Scientist: The target is large ribosomal subunit protein uL23, from Bacillota.

Its sequence is: MSARDIIVRPLVTEKTMKLQDSFNKVTFEVAKNANKVSVAQAIKEIYNIKVEGVNIVNVHPKKKRMGRYEGTTSAYKKAIVTLPEGASIDIFNSEK

The starting minibinder is: GFEEIERDFFLLAEELFELVENTIIDLEEGPDEDTIDNIGLAMELFGYYQEERAEYLAAKAAQ

In silico complex, binder last:
Amino acid sequence: MSARDIIVRPLVTEKTMKLQDSFNKVTFEVAKNANKVSVAQAIKEIYNIKVEGVNIVNVHPKKKRMGRYEGTTSAYKKAIVTLPEGASIDIFNSEK
Amino acid sequence: GFEEIERDFFLLAEELFELVENTIIDLEEGPDEDTIDNIGLAMELFGYYQEERAEYLAAKAAQ
Repeated sequence: MSARDIIVRPLVTEKTMKLQDSFNKVTFEVAKNANKVSVAQAIKEIYNIKVEGVNIVNVHPKKKRMGRYEGTTSAYKKAIVTLPEGASIDIFNSEK
Repeated sequence: GFEEIERDFFLLAEELFELVENTIIDLEEGPDEDTIDNIGLAMELFGYYQEERAEYLAAKAAQ
């Protein structure tokens, strides 16, 4: 229940894949009320992985043009999760 | 190849840049424990950025 409410979705981009490849860090969008403890618990419940660390990043809105006027992208919270050596989460290894 | 080294360097630079930008805003608006932890992450990424930069410059010089 709470684990699925905390972890919104994986963020898989070229930039986040670089973090995984180089630093064994994976990135999730998380609920606005998430914190390091709740994210670590959610990852343990969903993936059965005891994480090495969690960095909570509040991604701030950016100005962007929306049609004929300027708008602002939405703020969101992400978590950069450091996995122990040898651990992986399949959705970040989707080559297969 | 050189193109792969170049791409790795700029992807890492982009990640570092994004983290630094958000952390600066957090510092201005009211830092908390997460802000301090993110400074630590930025320092970690900066160390790897310097390694990737050295590799990129060496590969570029070999072109």

Colleague: Every structure and binding outcome here is a computed prediction, not a measurement.

Scientist: In binder helix 2, Asn38 hydrogen-bonds to the target's Asn55 and Ile56 backbone. If Asn38Phe were the only difference, would binding stay the same?

Colleague: No, predicted binding falls sharply, and the mutant cannot be placed on the target with confidence. A phenyl ring cannot make those hydrogen bonds and may be too bulky here.

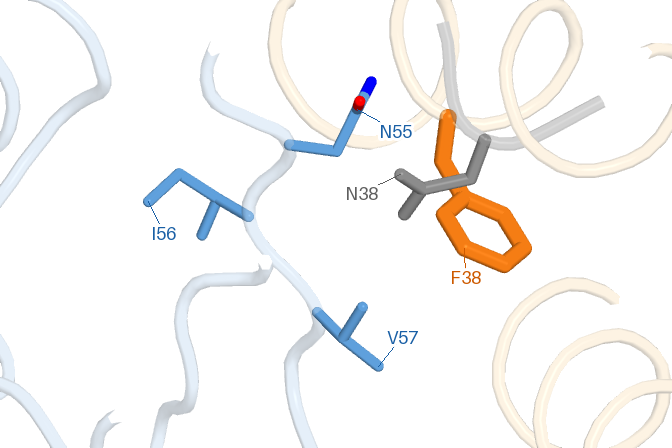
Asn38Phe, with the old side chain gray, the new one orange, and target Asn55, Ile56 and Val57 blue. In every panel, a dashed line is a polar contact in that particular model; the text follows the consensus of the predictions, so the two can differ.

Scientist: In binder helix 1, Glu15 rests against target Lys15 and Leu19. With Glu15Asp, does binding drop?

Colleague: No, it is predicted to hold steady. Aspartate touches the same residues, so a shorter acid seems adequate in this setting. The edit is not kept.

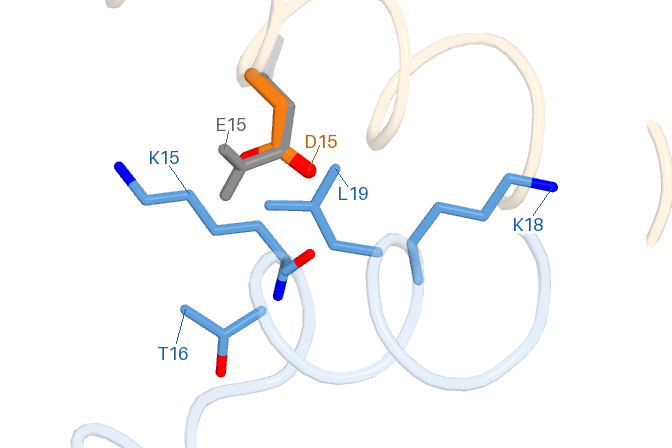
Glu15Asp beside target Lys15 and Leu19.

Scientist: Glu44, in binder helix 2, forms a salt bridge with target Lys25. Does Glu44Asp disrupt association?

Colleague: No, modelled association is about the same. The shorter side chain has no lasting contact with the target, suggesting that the bridge contributes little. The parent keeps Glu44.

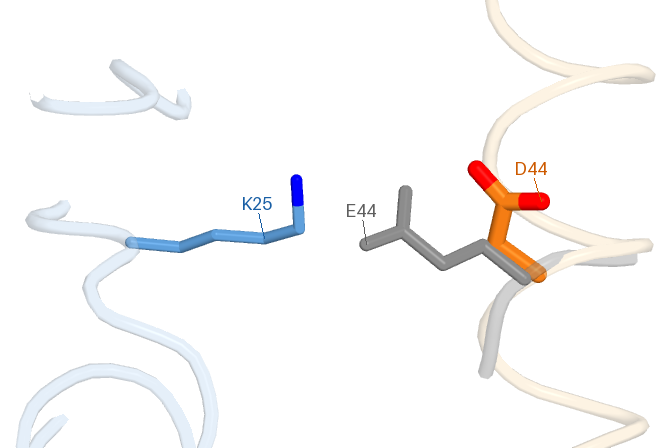
Glu44Asp with target Lys25.

Scientist: Leu12, in binder helix 1, leans on target Phe23. With Leu12His alone, would binding remain the same?

Colleague: Yes, roughly, in the prediction. Histidine lies against target Ser22 instead, perhaps trading one modest contact for another. The starting design remains the parent.

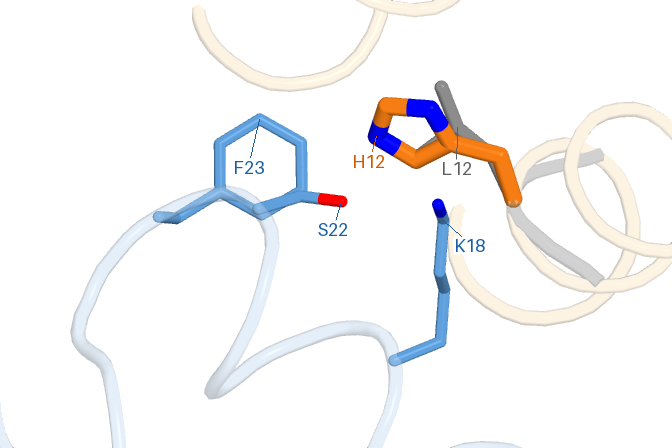
Leu12His near target Ser22 and Phe23.

Scientist: Asn22, in binder helix 1, touches target His60 and hydrogen-bonds to its backbone. Judge the Asn22Asp mutant: does binding drop?

Colleague: No, predicted binding climbs substantially. Aspartate keeps those contacts, adds packing against target Val59 and forms a salt bridge with target Lys62. Binder Glu21 also meets that lysine, although binder Glu18 loses its bridge to target Lys78. The likely benefit is a negative charge beside a positive one, with almost no change in shape. This mutant becomes the parent.

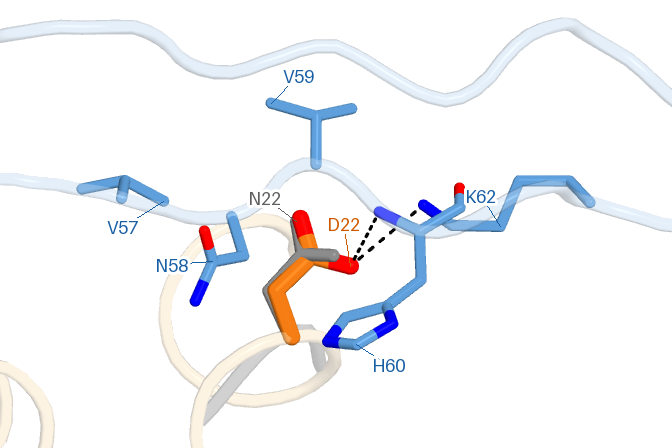
Asn22Asp alongside target Val59, His60 and Lys62.

Scientist: In this parent, binder Glu15 touches target Leu19 and pairs with target Lys78. Does Glu15Lys disrupt association?

Colleague: Yes, severely, according to the prediction. The new lysine only grazes target Thr16, and the bridge to Lys78 is gone. A positive charge is probably repelled by the target's nearby lysines.

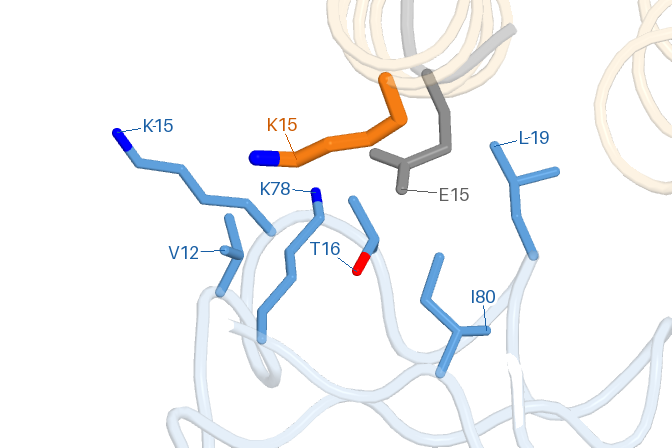
Glu15Lys with target Lys15, Thr16, Leu19 and Lys78.

Scientist: Back to binder Leu12, against target Phe23. If Leu12Tyr were the only change to the parent, would binding be the same?

Colleague: No, it is expected to decrease greatly. Tyrosine contacts target Lys18, Ser22 and Phe23 and hydrogen-bonds to Ser22, but binder Glu52 loses its salt bridge with Lys18. The large ring may unsettle its neighbours at a cost the added contacts cannot repay.

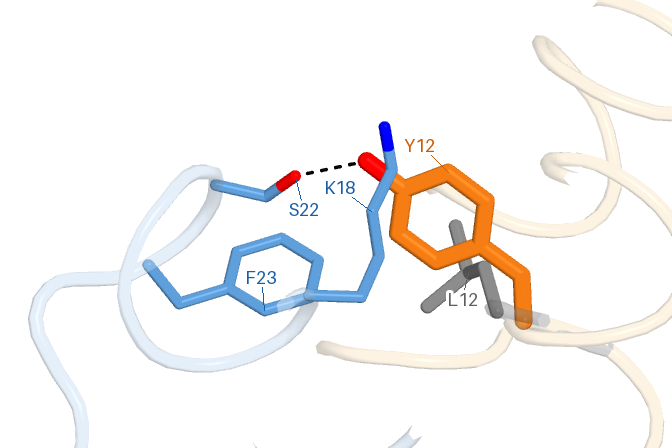
Leu12Tyr beside target Lys18, Ser22 and Phe23.

Scientist: Asp26, in binder helix 1, hydrogen-bonds to target His60. Does binding drop with Asp26Asn?

Colleague: Yes, computed binding drops steeply. Asparagine makes no stable target contact, and binder Asp22 loses its hydrogen bond to the His60 backbone. The charged carboxylate is probably a better partner for histidine, and may help hold that target loop in position.

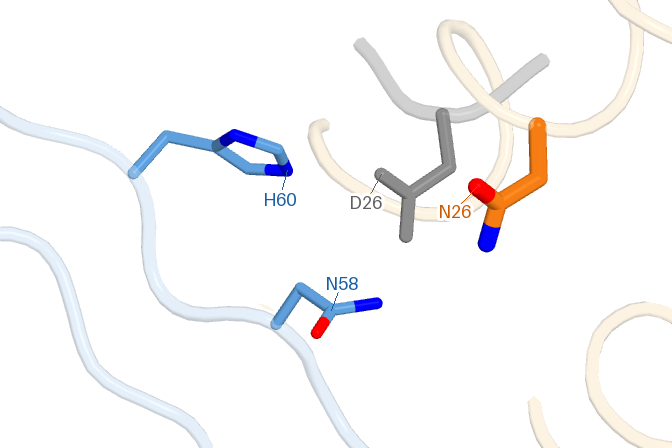
Asp26Asn near target Asn58 and His60.

Scientist: Does Asp26Leu, replacing the same partner of target His60, disrupt association?

Colleague: Yes, predicted association weakens, though less than with asparagine. Leucine lies against His60, while binder Asp22 stops packing there. Nonpolar contact may partly make up for the missing hydrogen bond. Asp26 stays.

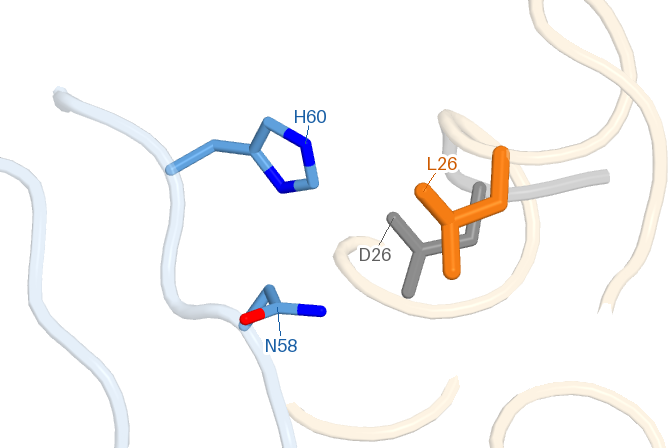
Asp26Leu with target Asn58 and His60.

Scientist: Suppose the sole edit is Leu12Phe, where the binder's leucine meets target Phe23. Would binding remain the same?

Colleague: No, a large decrease is predicted. The ring merely brushes target Lys18 and Leu19, and binder Leu11 loses contact with Lys18. Together with tyrosine, this suggests that large aromatics fit poorly here; the smaller histidine is tolerated, albeit in the earlier parent.

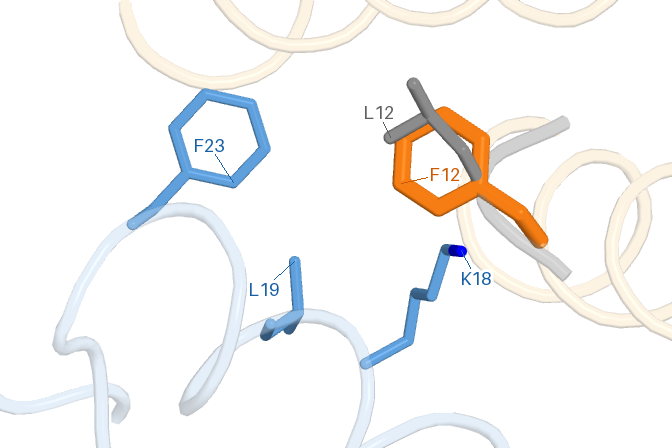
Leu12Phe near target Lys18, Leu19 and Phe23.

Scientist: Arg7, early in binder helix 1, forms a salt bridge with target Glu14. Consider Arg7Met: does binding fall?

Colleague: No, it holds about level in the prediction. Methionine finds no persistent partner, so this bridge appears dispensable, perhaps because water competes for both charges. The edit is not carried forward.

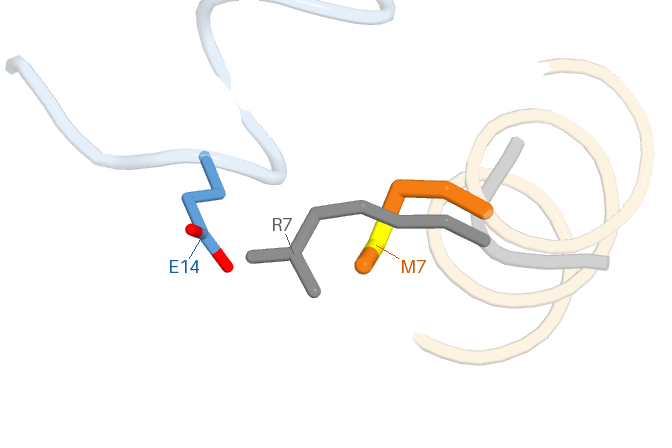
Arg7Met with target Glu14.

Scientist: The binder's own Leu19, in helix 1, sits against target Val57. Does Leu19Asp disrupt association?

Colleague: Yes, modelled association suffers badly, even though aspartate forms salt bridges with target Lys15 and Lys78. The Val57 contact disappears, and binder Leu11 and Glu15 lose packing too. Stripping water from a charge at a nonpolar site probably costs more than the bridges return.

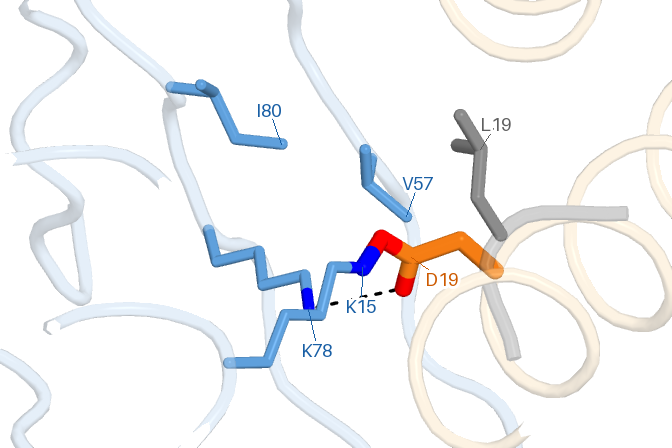
Leu19Asp among target Lys15, Val57, Lys78 and Ile80.

Scientist: Take Glu15Asp again, now in the Asp22 parent, where binder Glu15 touches target Leu19 and bridges to target Lys78. Would binding stay the same?

Colleague: No, this time predicted binding decreases. Aspartate touches target Lys15 and Leu19 but lacks the Lys78 bridge. Glutamate has no such bridge in the starting design, which may explain why its extra reach matters only now.

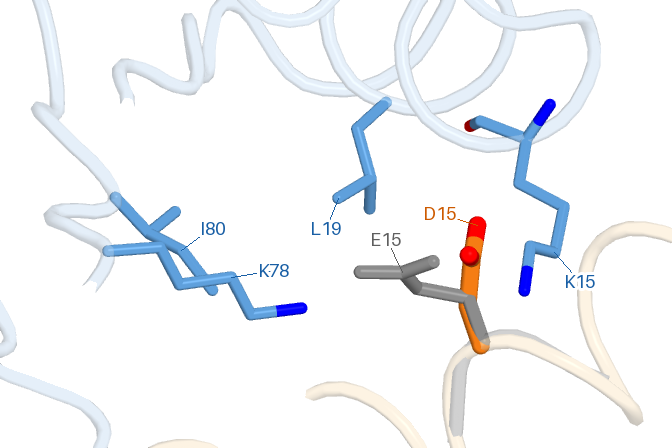
Glu15Asp with target Lys15, Leu19 and Lys78.

Scientist: Binder Asp22 engages target Val59, His60 and Lys62. Judge Asp22Ser: does binding drop?

Colleague: Yes, it is predicted to drop. Serine hydrogen-bonds to the backbone of target Asn58 instead, and binder Glu21 takes over the salt bridge with Lys62. That rearrangement apparently cannot replace aspartate's combination of size and charge.

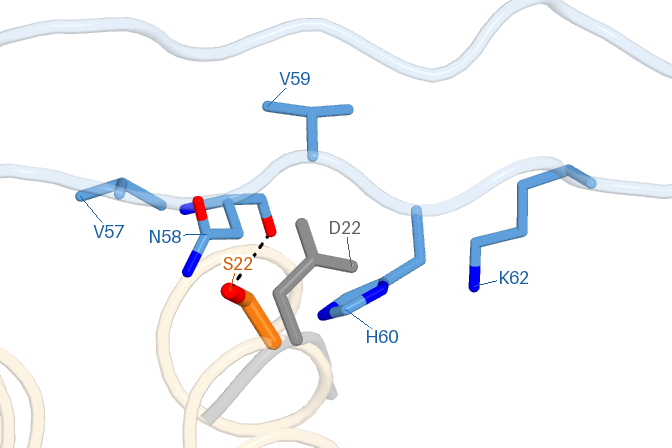
Asp22Ser beside target Asn58, Val59, His60 and Lys62.

Scientist: Glu18, in binder helix 1, has a salt bridge to target Lys15. Does Glu18Asp disturb association?

Colleague: Yes, computed association is much weaker. Yet aspartate retains the bridge, so the contacts do not explain the loss.

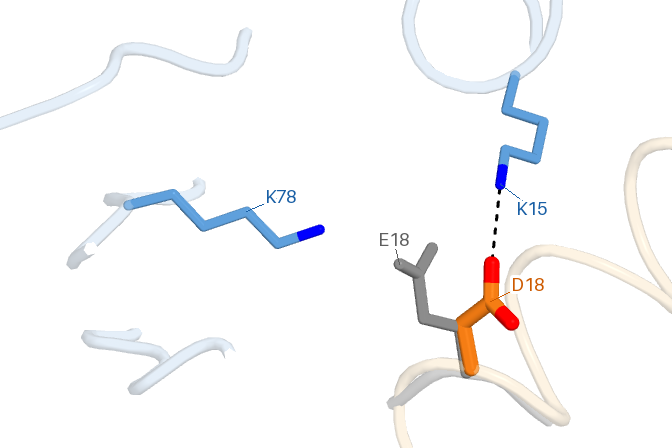
Glu18Asp near target Lys15 and Lys78.

Scientist: Ile25, in binder helix 1, rests on target His60. If Ile25Asn were the only difference, would binding remain the same?

Colleague: Yes, little change is expected. Asparagine also rests on His60, so this contact seems not to require a hydrophobic side chain. The parent keeps Ile25.

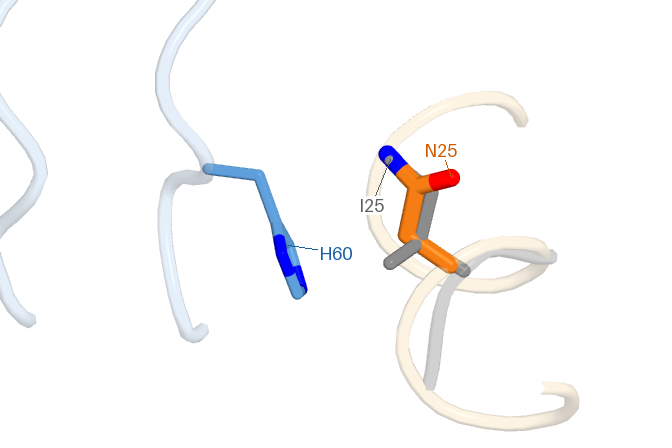
Ile25Asn beside target His60.

Scientist: Thr23, also in binder helix 1, has no consistent contact with the target. With Thr23Ile, does binding drop?

Colleague: No, predicted binding rises. Isoleucine has no consistent target contact either, so the interface offers no explanation. It might stabilize the helix or its packing within the binder, but that is conjecture. The edit joins Asn22Asp in the parent.

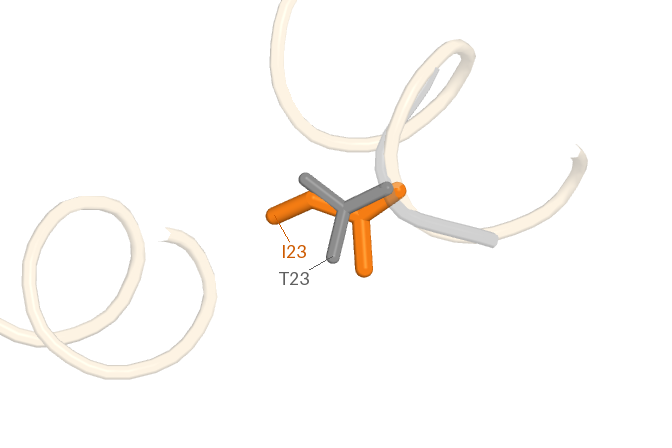
Thr23Ile, with no target residue close enough to show.

Scientist: Asp34, in binder helix 2, touches target Ile56. Does Asp34Tyr disrupt association?

Colleague: Yes, association is predicted to weaken, although tyrosine spreads across target Asn35, Lys36 and Ile56. Removing a negative charge near Lys36 may outweigh the extra packing. Asp34 stays.

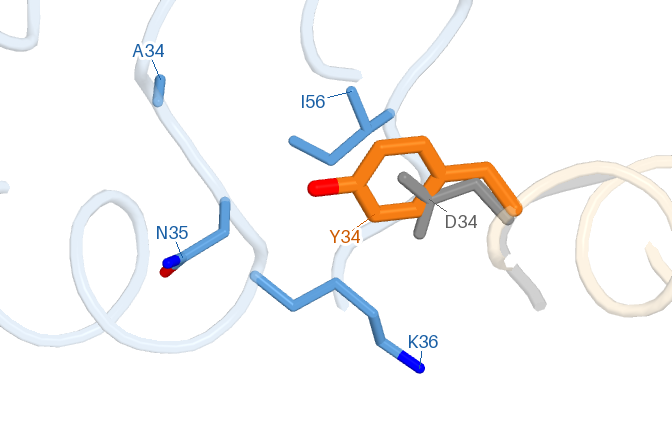
Asp34Tyr with target Asn35, Lys36 and Ile56.

Scientist: Which design comes out best overall?

Colleague: The Asn22Asp/Thr23Ile mutant, which has a confidently modelled interface and is predicted to bind far better than the start.

Its sequence is: GFEEIERDFFLLAEELFELVEDIIIDLEEGPDEDTIDNIGLAMELFGYYQEERAEYLAAKAAQ

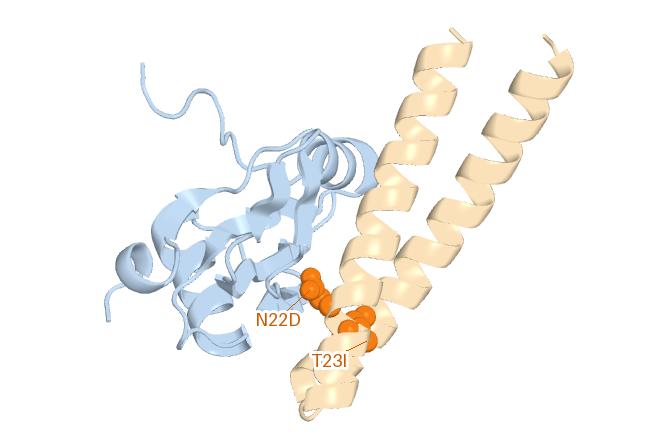
The final complex, with the target pale blue, the binder pale orange and the Asn22Asp/Thr23Ile side chains as orange spheres.

Scientist: So what does this target want from a binder?

Colleague: The predictions favor carefully placed acids. On the binder, that means aspartates at 22 and 26 for the target loop carrying His60 and Lys62, and the longer glutamates at 15 and 18, near target Lys15 and Lys78, although their salt bridges come and go between models. In binder helix 2, they favor Asn38 for hydrogen bonds to target Asn55 and the Ile56 backbone, and aspartate over tyrosine at 34.

They also favor leucines at binder positions 12 and 19, against target Phe23 and Val57 respectively, and isoleucine at 23, outside the direct contacts. Binder positions 7, 25 and 44 each tolerate the one replacement tried. The edits to avoid are large aromatics at 12 or 38, a positive charge at 15, a shorter acid at 15 or 18, and a neutral residue at 22 or 26. Even among the target's lysines, an acid is disfavored when it replaces the nonpolar packing of binder Leu19.